Designing a minibinder against methylated-DNA--protein-cysteine methyltransferase

A protein surface that mixes hydrocarbon with charged and polar groups poses a chemical problem: a binder has to cover the greasy parts without stranding the polar ones away from water or a partner. The site considered here, formed mostly by helices and loops of the DNA repair protein methylated-DNA--protein-cysteine methyltransferase, is such a surface. All structures and binding effects below are computed estimates that experiments would have to confirm.

The target sequence is: MSSAFTIMPSPVGMLTLVARGNCLAAVLWEEERENRVRLGALHRDDQCPVLRETARQLGEYFDGKRQRFELALDFAGTEFQRQVWAALLAIPFGETRSYSDIARQLGNPRAVRAVGAANGRNPISIVAPCHRVIGASGSLTGFAGGLAAKQYLLALEGRQSLALDL

The starting binder, 85 residues long, is: MIFDLFDSYFKKEWIEFLRALPAGDYKKLRKAYKKMKKAKKKLRKRIKKALKKIKDKKARQTLKWLLNAVNLMFKEAKRKYKKAQ

Structure prediction before any mutation:
Amino acid sequence: MSSAFTIMPSPVGMLTLVARGNCLAAVLWEEERENRVRLGALHRDDQCPVLRETARQLGEYFDGKRQRFELALDFAGTEFQRQVWAALLAIPFGETRSYSDIARQLGNPRAVRAVGAANGRNPISIVAPCHRVIGASGSLTGFAGGLAAKQYLLALEGRQSLALDL
Amino acid sequence: MIFDLFDSYFKKEWIEFLRALPAGDYKKLRKAYKKMKKAKKKLRKRIKKALKKIKDKKARQTLKWLLNAVNLMFKEAKRKYKKAQ
């Protein structure tokens, strides 16, 4: 059975949205690293209800009108990967965590590199906010969507505090 | 203000650039590119000036992310523009 996909424009490039059943299964960057996210056969369906709703909510997010996504998600990965991706969902809009913060939250403070690897293989970018995980000193390491996208998303989310201060 | 300048001049033209590229509208592409370049220069000056005065750690970090995003987005626009020639 083929999975539905659609493509939407965004400030971070053309995004590919993939459904599995009635759930969002992936949000992919315009230029994807080979084998970063394993997906089966895809067919284009611009009328897929879950993908239309995903695109609507992403549009609101990029316009600064949405801070939380209300979407059913279907993460495909190892148990450890799914634990990391679930931990991403708990990071509030406008906040960041270090990779070591996530490792400690999962009860495995020694797994920092493994958390980073799982974060980099996040199939549902933006919605599961992998961009909110940064280095302990605030440094930005590699990011699947590129550092332009990561810093754009972080600046978008941080600007609320600037509006209050300025 | 910095975010008004970003939204109205840089981000707007970035979106116009991204639309013009696949459409093959090279007149609009060039126009958007030039406007982004001008906006980038103004934004960099404003952000650097603000960073001299603002002490709030979260605000400073957000401005640094914005500055880097503007630089990297324009670098990508330049790459795409050259490829479209």

The binder meets the target mainly through its first and third helices. Each candidate is made from the best design so far, the incumbent, and is compared with it. Replacements are always in the binder, and because they come in groups, their individual contributions can only be inferred.

The first candidate carries K58L and T62Y, and the predicted binding verdict is strongly unfavorable. In the incumbent, the binder's T62, on the third helix, rests against target A155, G158 and L162, while its K58 only grazes target G94 and S161. The candidate cannot be placed reliably on the target, so its contacts are unknown. Alanine and glycine let a neighboring helix approach closely, and a tyrosine ring may be too large for that spot.

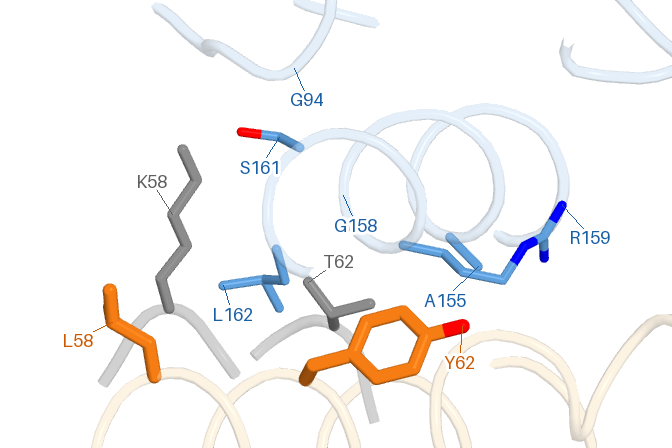
T62Y and K58L are shown near target G94, A155, G158, S161 and L162, with old side chains in gray, new ones in orange and target residues in blue. The close-ups each come from a single predicted structure, whose polar contacts are dashed; the text goes by what most predictions agree on, which may be fewer bonds.

Once A59L, L63N and K64I are introduced into the third helix, the modelled interaction weakens. Binder position 59 still touches target L162, and position 64 still only brushes target Q151. The binder's L63, however, lies against target L162, and asparagine in its place finds no lasting partner. Binder F3 and T62 also lose that leucine, although K58 gains it. Poorer nonpolar cover for the leucine is a plausible cause.

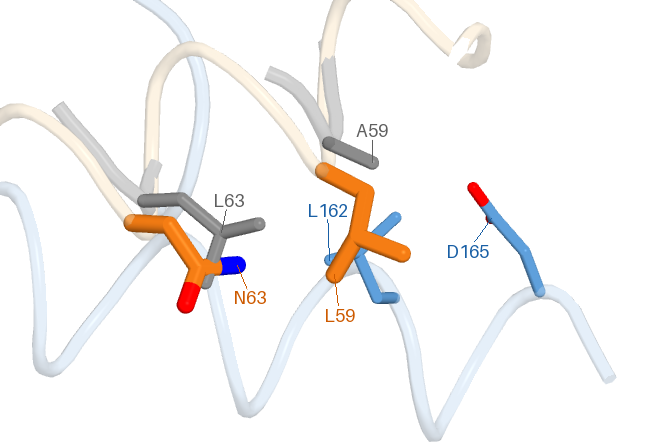
A59L and L63N are shown with target L162 and D165.

The computed effect of F3M and D7G, both in the first helix, is detrimental. Methionine keeps the phenylalanine's contacts with target R159 and L162, but glycine gives up the salt bridge from binder D7 to target R159. Glycine also tends to destabilize helices. A new salt bridge between binder K11 and target D63 apparently does not make up the difference.

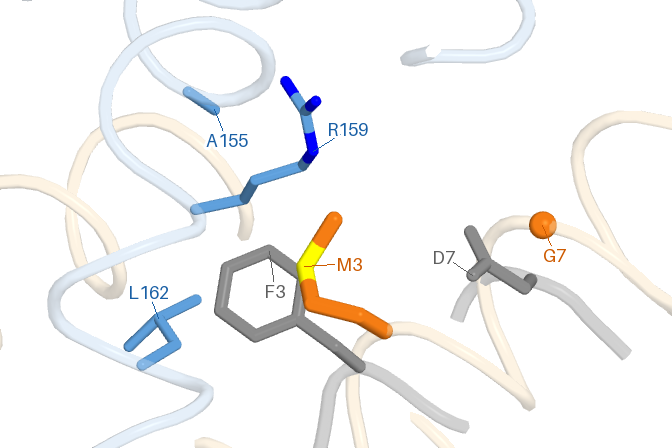
F3M and D7G are shown with target A155, R159 and L162.

For F3I, K11R and L72F, the predicted verdict is unfavorable. Isoleucine retains the contacts with target R159 and L162. Arginine trades the lysine's hydrogen bond to the backbone of target F62 for a salt bridge with target D63 and contact with target P11. On the third helix, binder L72 touches target L147 and A148, whereas phenylalanine keeps only the alanine. The flat ring may fit less well, but the contacts single out no cause.

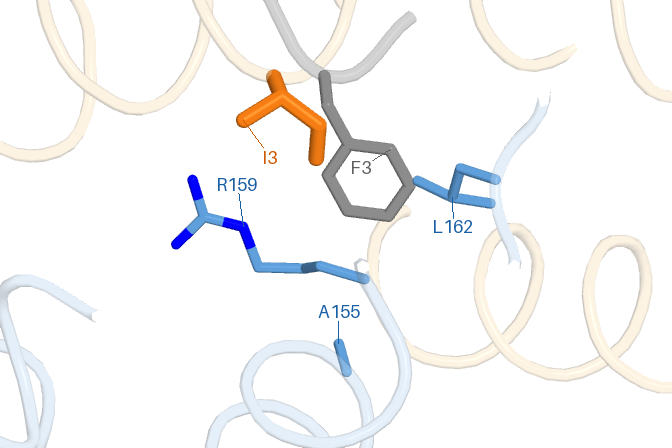
F3I is shown with target A155, R159 and L162.

With A59V and W65E in place, the predicted interaction weakens sharply. The incumbent's W65 spreads over target Q151, L154 and A155, and its A59 meets target L162. No dependable model of the new complex emerges. Glutamate would put a charge where a broad ring covers a largely nonpolar patch, which is probably costly, though valine's poor fit to helices could also contribute.

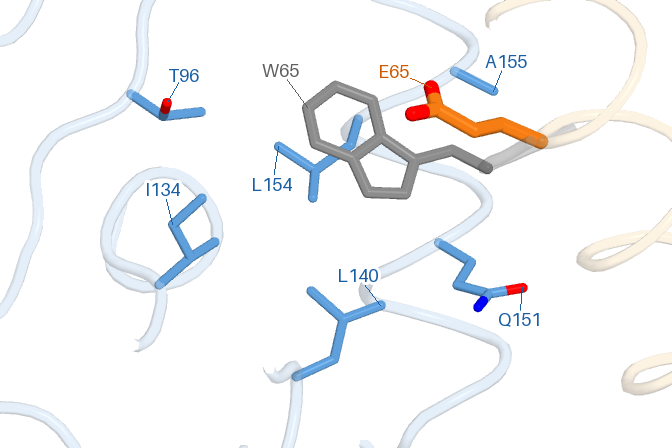
W65E is shown with target L140, Q151, L154 and A155.

The effect of L18T, T62Y and L72M on binding is predicted to be severely detrimental. Tyrosine at binder position 62 keeps target L162 but loses A155 and G158, methionine at 72 keeps only target L147, and position 18 remains marginal. The whole binder shifts, separating its F3 from target R159 and loosening its W14 from target P11. This again suggests that tyrosine cannot sit where threonine does.

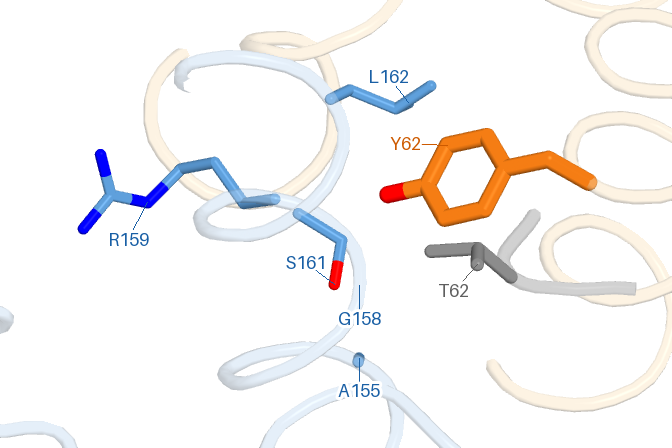
T62Y is shown with target A155, G158, R159, S161 and L162.

For F3A together with W65Y, the computed verdict is favorable. Tyrosine preserves the tryptophan's contacts with target Q151, L154 and A155 and adds L140, so an aromatic ring still covers this patch. Alanine at binder position 3 touches target L162 and A163, and its backbone hydrogen-bonds to target R159. Elsewhere, binder I2, F6 and K11 gain contacts with target L162, P11 and D63 respectively, while binder K80 loses its salt bridge to target E30. Either replacement could be responsible for the gain, and both carry forward in the new incumbent.

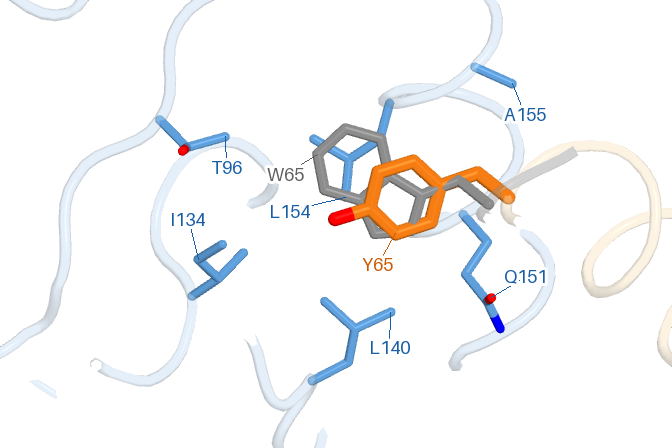
W65Y is shown with target L140, Q151, L154 and A155.

Once W14Y, I54L and A59Q are added to this incumbent, the modelled interaction weakens. The binder's W14, on the first helix, lies against target P11 and hydrogen-bonds to its backbone; tyrosine keeps the contact but not the bond. Glutamine gains target L162 and a hydrogen bond to the backbone of target S161, while the binder's loop position 54 stays peripheral. Losing the tryptophan's well-placed ring NH may outweigh those gains.

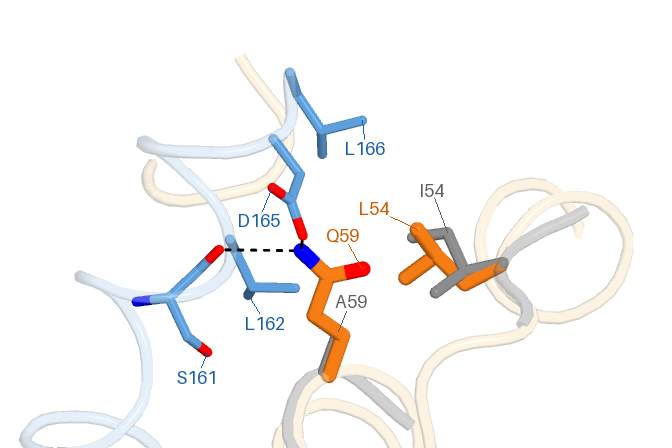
A59Q and I54L are shown with target S161, L162, D165 and L166.

The expected effect of A3W, L63W and Y65T on binding is strongly detrimental. The tryptophans do find partners, at target A155, R159 and L162 for position 3 and target L162 and L166 for position 63. Threonine, though, falls short of target L140, and binder I2, F6 and A59 lose contacts. Removing the ring at 65 or crowding the area around target L162 could each explain the result.

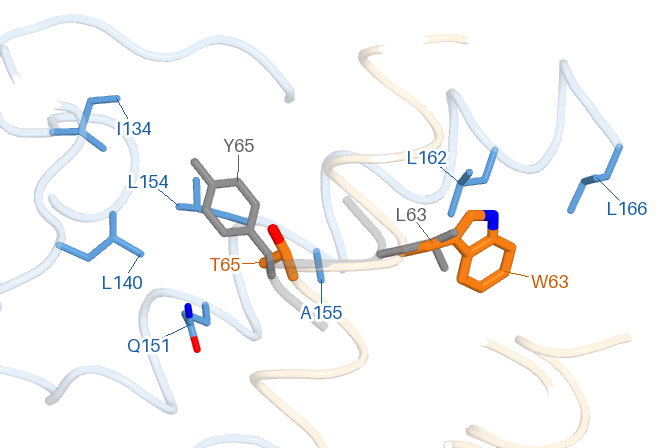
Y65T and L63W are shown with target L140, Q151, L154, A155, L162 and L166.

For K11N, L18H and Y65N, the predicted verdict is heavily unfavorable. The new complex is too uncertain to interpret, so only the old contacts offer clues. Neutral asparagine cannot reproduce the salt bridge from binder K11 to target D63, nor is it likely to match the cover that binder Y65 gives target L140, Q151, L154 and A155. Binder L18 has less to lose, since it only skims target S10 and G13.

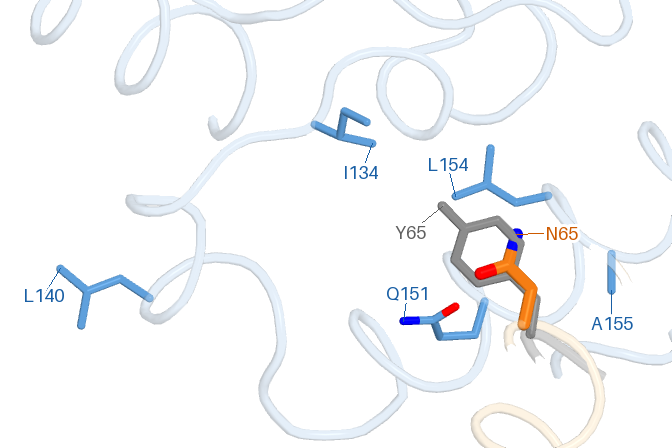
Y65N is shown with target I134, L140, Q151, L154 and A155.

When A3Q and K64R are introduced, the computed interaction weakens greatly. Glutamine touches target R159 but lacks the alanine's backbone hydrogen bond to it and its contacts with target L162 and A163. Arginine, like the lysine before it, hardly reaches target Q151. The visible losses therefore lie at binder position 3, where a polar amide may be a poor match for nonpolar neighbors.

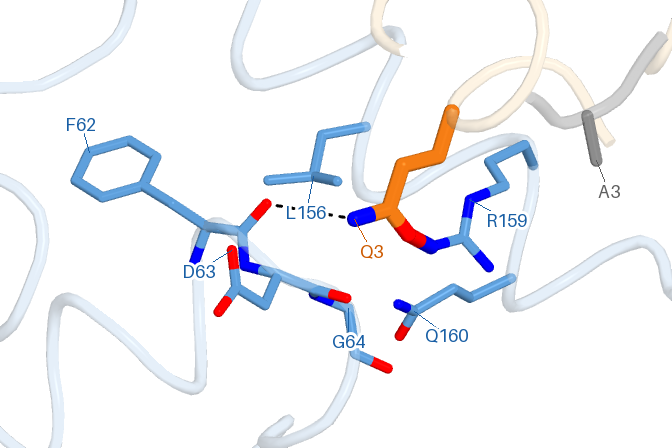
A3Q is shown with target F62, D63, L156 and R159, with the old binder laid onto the new pose.

The predicted effect of A3M, K64E and L72F is detrimental. Methionine meets target R159 and L162 without the backbone hydrogen bond, glutamate has no stable partner, and phenylalanine again misses target L147. The binder's N-terminus picks up target D165 and L166, but the contacts of binder I2, F6 and K11 with target L162, P11 and D63 disappear. The cost may be spread over several positions.

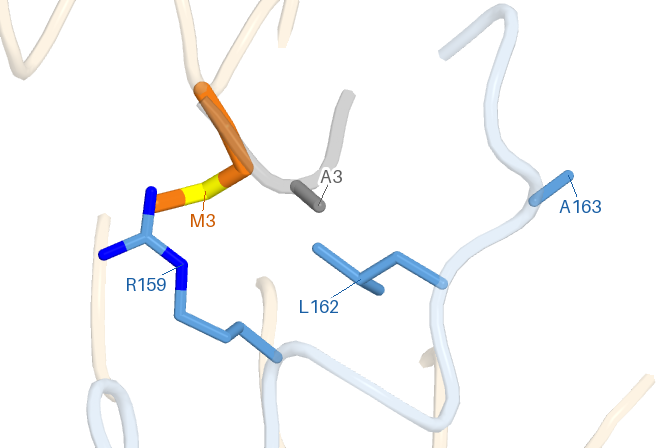
A3M is shown with target R159, L162 and A163.

For A3M paired with W14Y, the modelled binding verdict is strongly unfavorable. Here methionine lies against target Y152, A155, L156 and R159, again without the alanine's backbone hydrogen bond. Tyrosine loses the hydrogen bond to target P11 and scarcely reaches that proline, which binder F6 also leaves. Both candidates containing W14Y lose this bond and fare worse, which points to a role for tryptophan without isolating it.

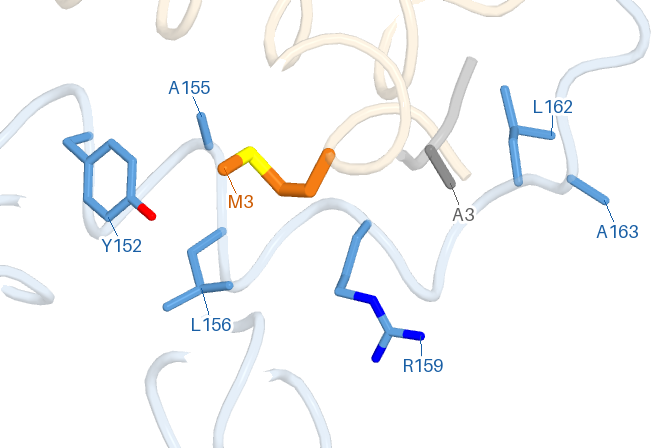
A3M is shown with target Y152, A155, L156, R159, L162 and A163.

Once M1N, I2A and A3F are introduced, the predicted interaction strengthens. Asparagine at binder position 1 touches target L162, which position 2 now releases. Phenylalanine returns to position 3 in a different setting, against target A155, L156 and R159, where the starting design has it against target R159 and L162. Binder W14 gains a hydrogen bond to the backbone of target S10, and binder K11 and I15 meet target P11 and P9. Some contacts go, including the hydrogen bond from binder N68 to target Q151. The altered N-terminus may let the ring and its helix settle better, and all three replacements pass into the new incumbent.

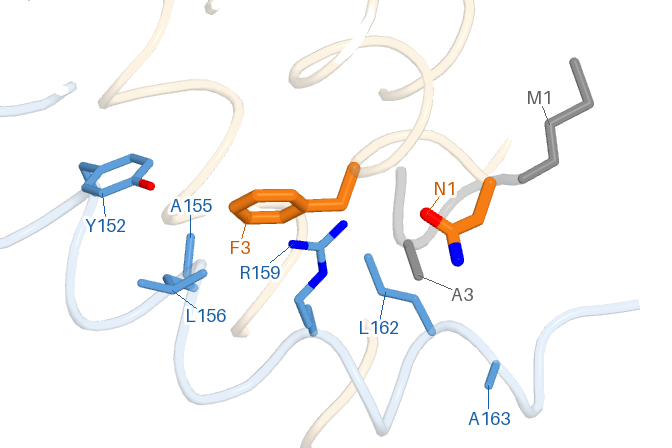
A3F and M1N are shown with target Y152, A155, L156, R159, L162 and A163.

The computed effect of I15Q, A59F and K80P is severely detrimental. Glutamine gives up the isoleucine's contacts with target P9 and S10. Binder position 59 switches from target S161 to L162, while binder N1 loses that leucine and F3 loses target A155 and L156. Proline removes a salt bridge to target E30, present in this incumbent, and may distort the end of the third helix. Any of these changes could contribute, and none is kept.

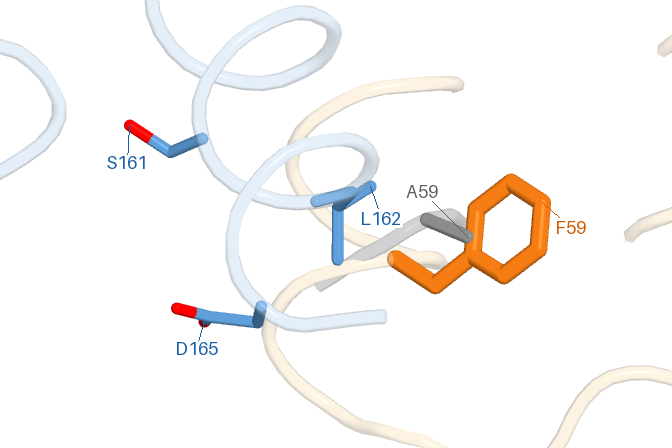
A59F is shown with target S161, L162 and D165.

The best design overall is thus the incumbent produced by M1N, I2A and A3F. Because position 3 has returned to phenylalanine, it differs from the start only by M1N, I2A and W65Y. It is predicted to bind far better than the starting design, and its interface is modelled with confidence.

Its sequence is: NAFDLFDSYFKKEWIEFLRALPAGDYKKLRKAYKKMKKAKKKLRKRIKKALKKIKDKKARQTLKYLLNAVNLMFKEAKRKYKKAQ

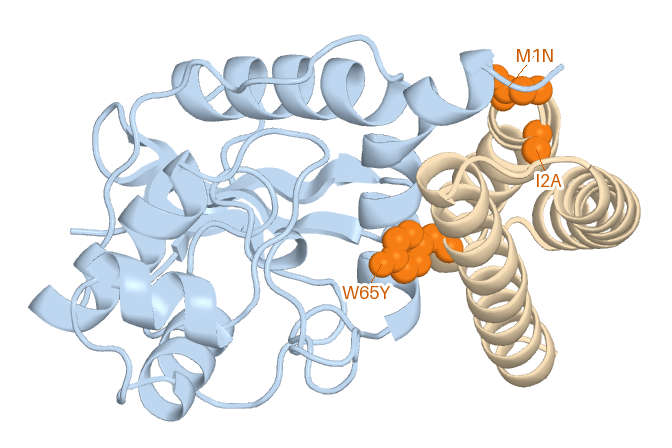
The whole final complex is shown with the target in pale blue, the binder in pale orange and the side chains that differ from the start as orange spheres.

The predictions favor a binder whose third helix fits closely along the target from L147 to L162. That means a compact residue such as threonine at binder position 62, facing target A155 and G158, and an aromatic ring at 65, with tyrosine reaching target L140 as well as Q151, L154 and A155. Leucines at binder positions 63 and 72 supply nonpolar cover for target L162 and for target L147 and A148.

On the first helix, the predictions favor aspartate at 7 opposite target R159, lysine at 11 opposite target D63, tryptophan at 14 to hydrogen-bond to the target backbone at S10 and P11, and isoleucine at 15 beside target P9. Binder position 3 depends on context and follows no simple size rule: alanine appears in one improvement, and phenylalanine, preceded by asparagine and alanine, in the best design.

The changes to avoid, each seen only in combination with others, are added bulk at binder positions 59 and 62, small polar or charged residues at 65, phenylalanine at 72, tyrosine at 14, and glycine or proline in place of helical residues that form salt bridges. In these models, the target favors side chains that match its local shape and keep its polar groups paired, more than side chains that are simply larger.